# Side-chain swaps in an antibody against a Campylobacter KH domain-containing protein

Target, a KH domain-containing protein from an unclassified Campylobacter: MVKEFIFTYAKTIAANPERLEIFVEEKENNLIDIVIMATKIDAGRLIGKSGKIITAIKTIAVNHKNTQKLNYKITVKTFDE

Starting antibody Fv: VH: QVQLVQSGAEVKKPGSSVKVSCKASGGIFGDLDISWVRQAPGQGLEWMGWISFSDGKANYAQKFQGRVIITADESSNTAYMELNSLKSEDTAVYYCAKLFAYLSARAPGSKPNVISIWGQGTMVTVSS VL: DIVLTQTPLSLPVSLGDQASISCRSSQSVEDSDGYYSLHWYLQKPGQSPKLLIYKALIQASGVPDRFSGSGSGTDFTLKISRVEAEDLGVYFCSQSNSDRRTTFGAGTKLELK

Backbone model:
């Protein structure tokens, strides 16, 4: 659900959408860790100037309909880390 | 808080069966896929199989094919592992564990194969 | 089945040492996504295993930066840049490539000298 929504949004931003991957870790205390794997160029696009794009992605996740209060941490990483 | 809570310890006789439950609770994100892994005392980890709650299909390790039945109840977010024809060498701690939710543009439809959250374990002792 | 061979089986260290644990697979663990489906877990005494590194390279959330994974093909390494007391326990590598069957290495016990 939310992972598909975030993935679709990230594809509209990426120059290389075919290289995107998303991993979702469900952690303690209703924490959801989302790792977006991208090329170096697209990591910059997904973070955006002053973090504005990654903040928008987090806002989408928080405001997506769900019946539980969930906390999100969203990290963008590159393939050659 | 996301947790996997397993049923309590069991003592069984050879030739009998055991059924261990694993209930997922808290905020669940994406499909729920559960793997089962056991650990005999002082030994390493041994994978038994996994199940997807979305289609109810189980996949078994070759060693356990025909002796293990893994099932899921989506309405209660509970997985079950039943091991039949118990022997003393089946004495172990049995773990359930959640697989990552995952999407890939290069491999659409691929299943997650990374174990992330583990249950507390269920000790099963098989003795006469 | 893919066999994972860990070396060493026991690794005595002093706190602050660098530690390095090897995992070798009997065949490639490259998945269709282009990553290696090779993962690392730590099991402390009396506890369930905990994921440290997945897909050979990616730190799980909450894992300290002193843990790193590397490798390709059949040869993989977990490194701990400075061992701390909470790092002691048994480290397992794991894979689930090809036919989606999971196997584990035998484990490496990280212990004080």

The site centred on the target's strand from E21 to E28, where F23 and V24 lay among several glutamates. Around it were helical K3, E4 and F7, the loop carrying R19, and a patch formed by M37, K77 and F79. CDR-H3 paired with the strand through its backbone, while the light chain met the side chains.

All structures and binding effects here came from prediction, with no laboratory measurement. Residues are numbered sequentially along each chain, without an antibody scheme.

## 1. Heavy L103->V

Heavy L103, in CDR-H3, rested on target K3, E4 and F7 and made a backbone hydrogen bond to I22. With valine there, predicted affinity was conserved, so the working design stayed unchanged. Valine lost E4 but kept the rest, suggesting that a shorter hydrophobe was enough.

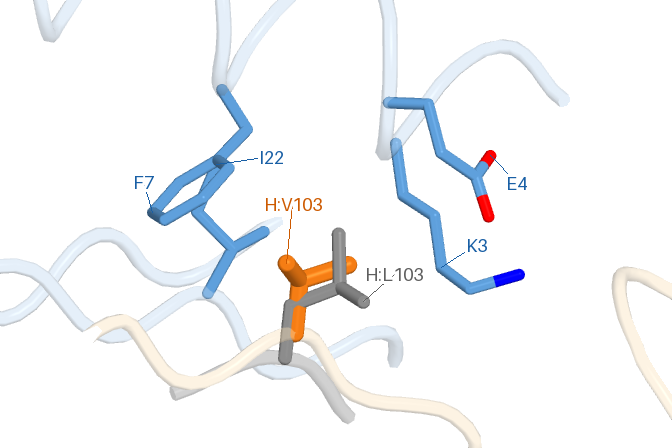
Heavy L103->V beside target K3, E4, F7 and I22, with the old side chain gray, the new one orange and target residues blue. Throughout, dashed lines are the polar contacts of just the one model drawn; some don't hold up in repeat predictions, and the text doesn't count them.

## 2. Heavy G27->P

Heavy G27, in CDR-H1, only grazed target E26, N30 and Q68. The proline candidate was predicted to match the working design and was not kept. Its ring settled against target N30 and L70, peripheral packing that apparently added little.

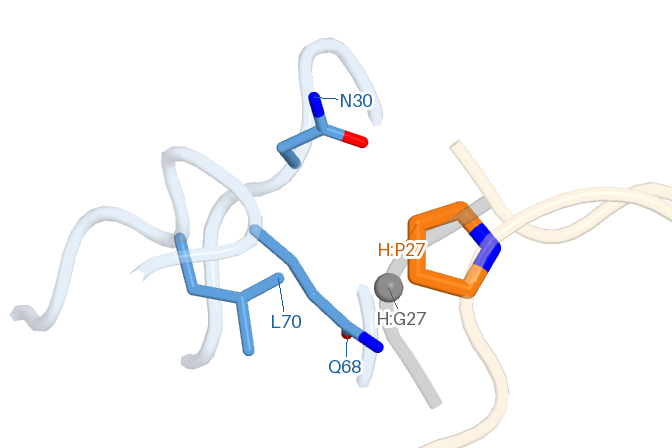
Heavy G27->P with target N30, Q68 and L70.

## 3. Heavy Y102->D

Heavy Y102, in CDR-H3, lay against target E21 and F23. The aspartate candidate was predicted to bind less strongly than the working design. It could not be placed reliably, plausibly because its carboxylate would be repelled by target E21.

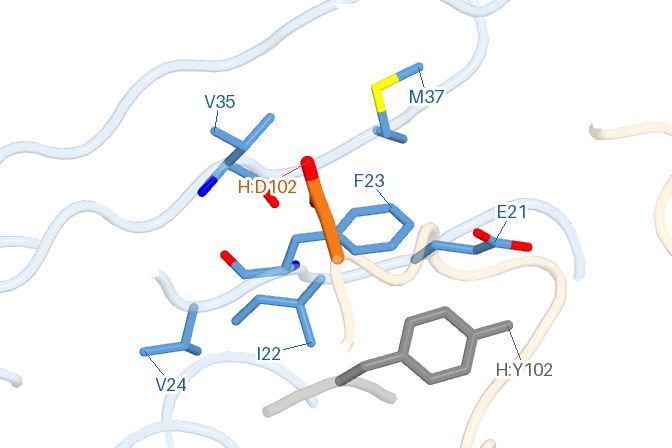
Heavy Y102->D laid onto the earlier design's pose, with target E21, I22 and F23.

## 4. Light D33->F

Light D33, in CDR-L1, sat against the like-charged target E21. Phenylalanine made the predicted interaction neither stronger nor weaker and was not adopted. The ring covered target R19, E21 and F79, but light D31 now approached E21, so one repulsion may have replaced another.

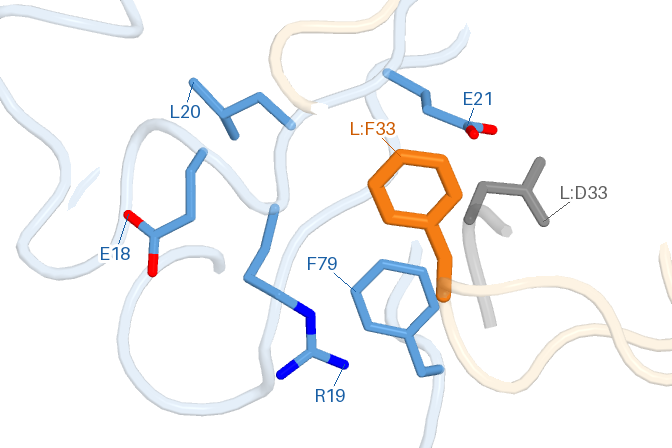
Light D33->F near target R19, E21 and F79, with the old binder laid onto the new pose.

## 5. Heavy S104->R

Heavy S104, in CDR-H3, touched target E21. Introducing arginine compromised the predicted affinity, and no dependable pose emerged. The charge looked complementary, but so long a side chain may not have fitted beside the backbone pairing.

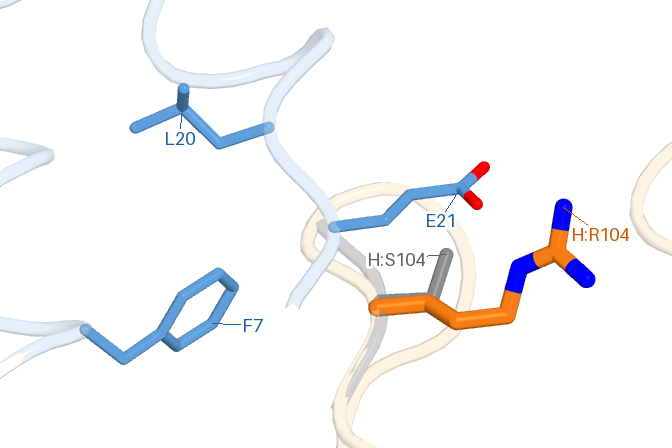
Heavy S104->R with target F7, L20 and E21.

## 6. Light I58->W

Light I58, in CDR-L2, leaned on target M37. The tryptophan candidate underperformed the working design in the prediction. Its placement was uncertain, leaving crowding by the large indole as only a possible explanation.

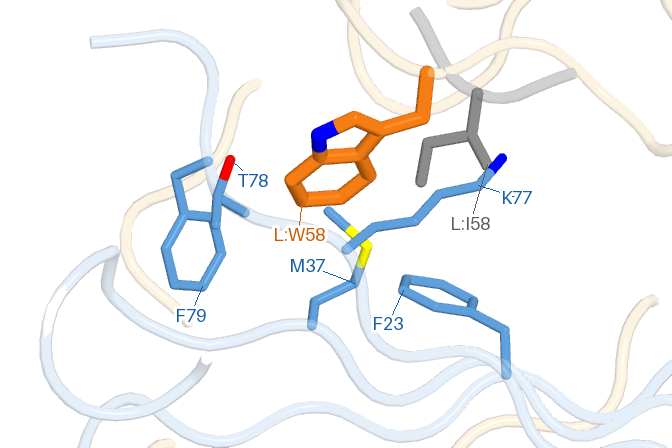
Light I58->W with target M37, K77 and F79.

## 7. Light Y36->N

Light Y36, in CDR-L1, had no consistent contact with the target. The asparagine candidate was predicted to bind more strongly and became the working design.

Asparagine made no steady contact either, so any benefit was presumably indirect. In CDR-H1, heavy I28 took over from F29 the backbone hydrogen bond to target E26 and packed against target I32, while heavy D31 formed a salt bridge with target K3.

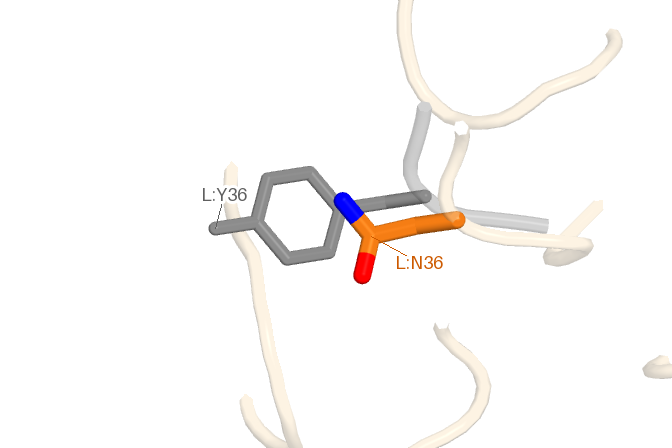
Light Y36->N, with no target residue close enough to be drawn.

## 8. Light A60->V

Light A60, in CDR-L2, brushed target E25. Valine made the predicted interaction stronger and was carried forward. It only skimmed target E25 and K27, so the contacts did not really explain the gain.

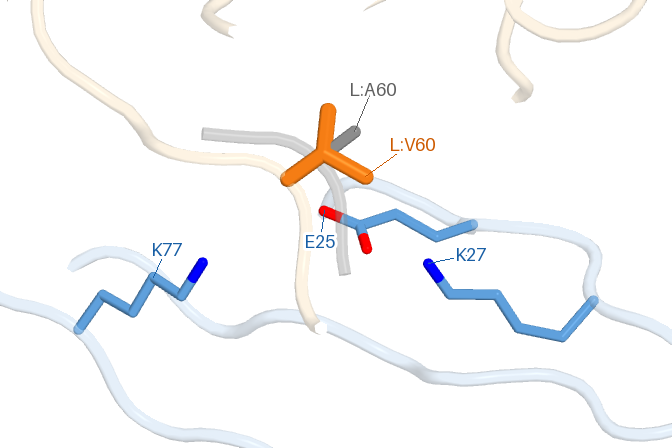
Light A60->V with target E25, K27 and K77.

## 9. Heavy Y102->S and heavy S116->Y

Both swaps lay in CDR-H3. Heavy Y102 covered target E21 and F23 and by now hydrogen-bonded to E21, while heavy S116 had no steady partner. Together they greatly improved the predicted affinity, and this candidate became the working design.

Heavy S102 still touched target F23, and heavy Y116 lay on target E25 and hydrogen-bonded to the E26 backbone. Light D33 and Y35 also gained hydrogen bonds to target R19. Neither swap could be credited alone, but the ring at 102 was dispensable in this setting, suggesting that charge had been the aspartate's problem.

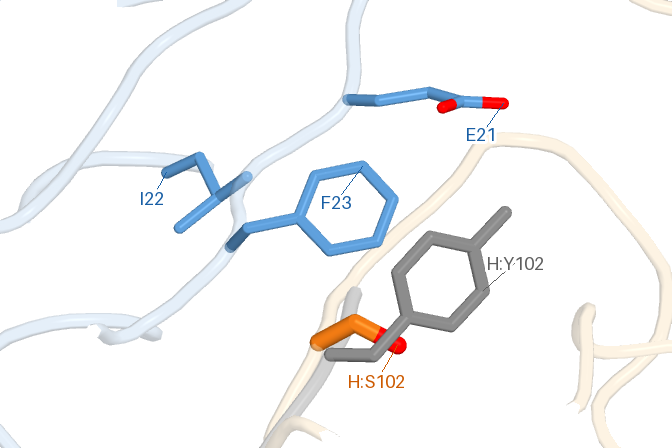
Heavy Y102->S with target E21, I22 and F23.

## 10. Heavy V114->L and light Y54->M

Heavy V114, in CDR-H3, packed against target F23. Light Y54, a framework residue, now covered target F23 and E25 and hydrogen-bonded to E25. The pair was predicted to fall far short of the working design.

Leucine hardly reached F23, and methionine kept F23 but lost E25 entirely. Heavy Y116 also traded its bond to the target E26 backbone for one to E25. Either swap could have been responsible.

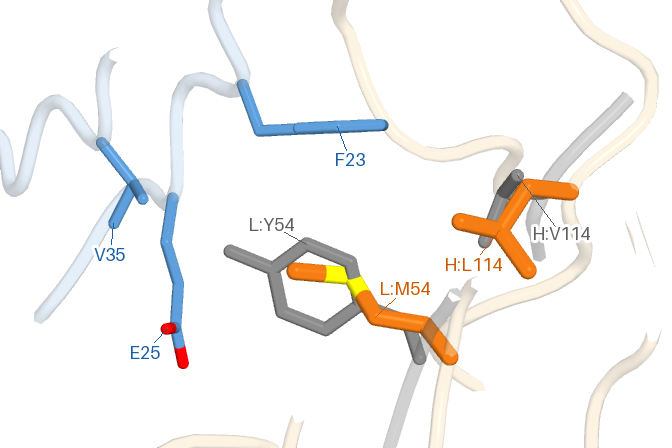
Light Y54->M and heavy V114->L with target F23, E25 and V35.

## 11. Heavy D31->G and light D33->F

Heavy D31 by now only grazed target K3, while light D33 made a backbone hydrogen bond to target R19 and remained near E21. This candidate was predicted to bind far less strongly than the working design.

Glycine had no steady contact, and phenylalanine lay on R19 without the hydrogen bond. Light D33->F had been neutral earlier, which might implicate the glycine, but that working design had lacked the R19 bond, so the cause stayed open.

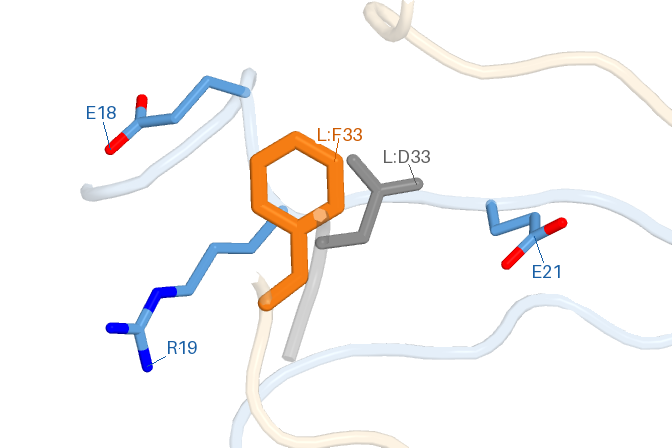
Light D33->F with target E18, R19 and E21.

## 12. Heavy A101->E

Heavy A101, in CDR-H3, touched target V24 and paired with it backbone to backbone. Glutamate made the predicted interaction weaker, although it kept those contacts and added a salt bridge to target K3. Perhaps desolvating a carboxylate near an acidic strand cost more than the bridge returned.

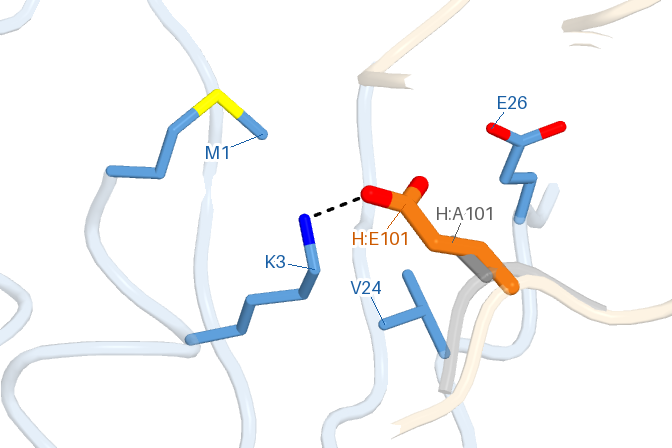
Heavy A101->E with target K3, V24 and E26.

## 13. Light Y54->I

Light Y54, spanning target F23 and E25, was now changed alone. With isoleucine, predicted affinity was severely compromised. Like methionine, it held F23 but lost both the packing and the hydrogen bond at E25, and heavy K98 lost its salt bridge to target E26. Hydrophobicity alone apparently could not replace tyrosine's reach and hydroxyl.

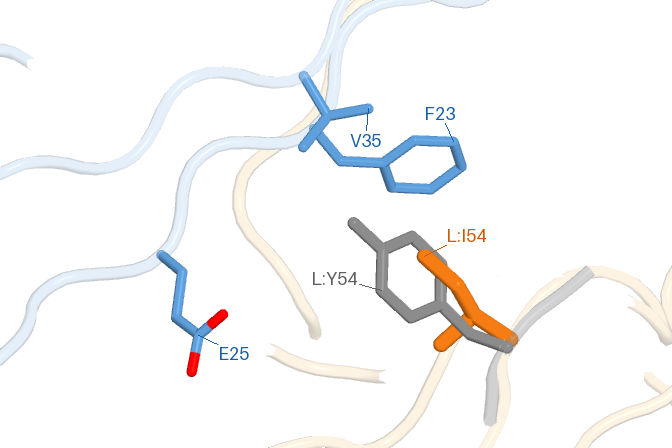
Light Y54->I with target F23, E25 and V35.

## 14. Light Y35->N

Light Y35, in CDR-L1, spread over target R19, E21, M37 and F79 and hydrogen-bonded to the R19 backbone. The asparagine candidate was predicted to match the working design and was not kept. It hydrogen-bonded to R19 and E21 and still touched F79, so polar contacts probably made up for lost packing.

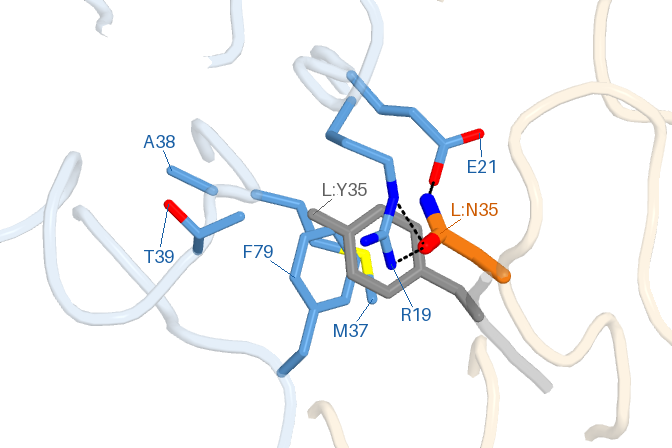
Light Y35->N with target R19, E21, M37 and F79.

## 15. Heavy Y116->F and light I58->L

Heavy Y116 lay on target E25 and bonded to the E26 backbone, while light I58 now contacted target M37, K77 and F79. The candidate was predicted to bind less strongly than the working design.

Leucine kept the same partners, whereas phenylalanine stayed on E25 but lost the hydrogen bond. The missing hydroxyl was the likelier cause, though neither swap was tested alone.

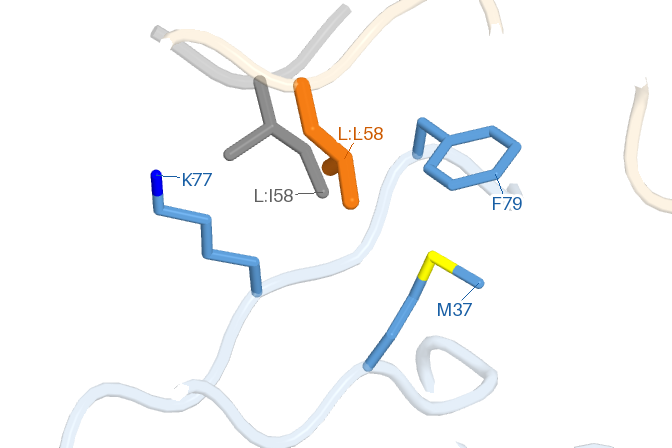
Light I58->L with target M37, K77 and F79.

## 16. Heavy I117->E

Heavy I117, at the end of CDR-H3, had no steady target contact. Glutamate made the predicted interaction weaker. It found no partner either, while heavy V2 lost touch with target E26 and light Y35 with target F79. A disturbed loop base or repulsion from E26 was possible, but the contacts did not settle it.

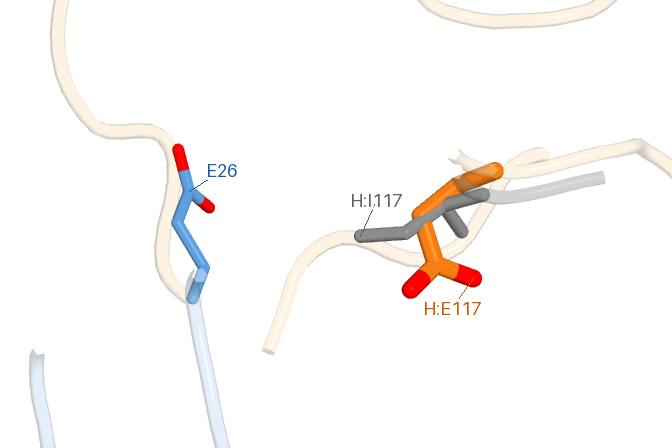
Heavy I117->E with target E26.

## The final design and what the target wants

The best design overall was candidate 9, carrying light Y36->N, light A60->V, heavy Y102->S and heavy S116->Y. It was predicted to bind far better than the start, with moderate confidence in the modelled interface.

Final sequence: VH: QVQLVQSGAEVKKPGSSVKVSCKASGGIFGDLDISWVRQAPGQGLEWMGWISFSDGKANYAQKFQGRVIITADESSNTAYMELNSLKSEDTAVYYCAKLFASLSARAPGSKPNVIYIWGQGTMVTVSS VL: DIVLTQTPLSLPVSLGDQASISCRSSQSVEDSDGYNSLHWYLQKPGQSPKLLIYKALIQVSGVPDRFSGSGSGTDFTLKISRVEAEDLGVYFCSQSNSDRRTTFGAGTKLELK

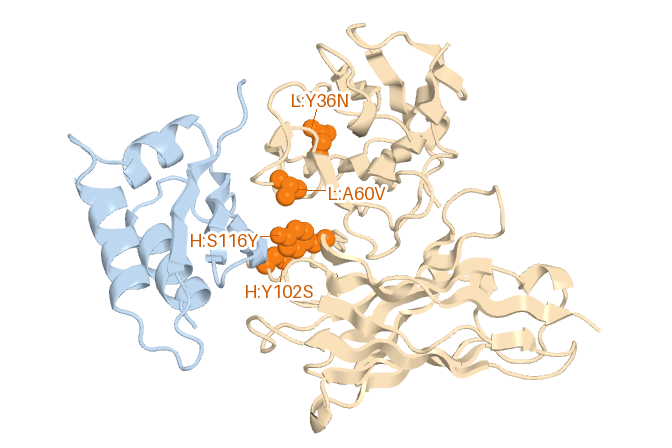
The whole final complex, with the target pale blue, the binder pale orange and side chains that differ from the start as orange spheres.

The predictions favored a CDR-H3 whose backbone paired with target V24 and I22, using alanine at heavy 101, small neutral residues at 102 and 104, and leucine or valine at 103 against the helix. Heavy F100, P112 and V114 gathered around target F23, and heavy K98 and light K55 complemented target E26 and E21.

At target E25 and E26, they favored tyrosines able both to pack and to hydrogen-bond, most clearly light Y54 and more tentatively heavy Y116. Light 58 suited a medium-sized aliphatic residue against target M37, K77 and F79, while light 35 accepted tyrosine or asparagine. Light N36 and V60 were favored with little or no direct contact.

The changes they disfavored were new acidic residues at heavy 101, 102 and 117, arginine at heavy 104, tryptophan at light 58, and an aliphatic replacement for light Y54.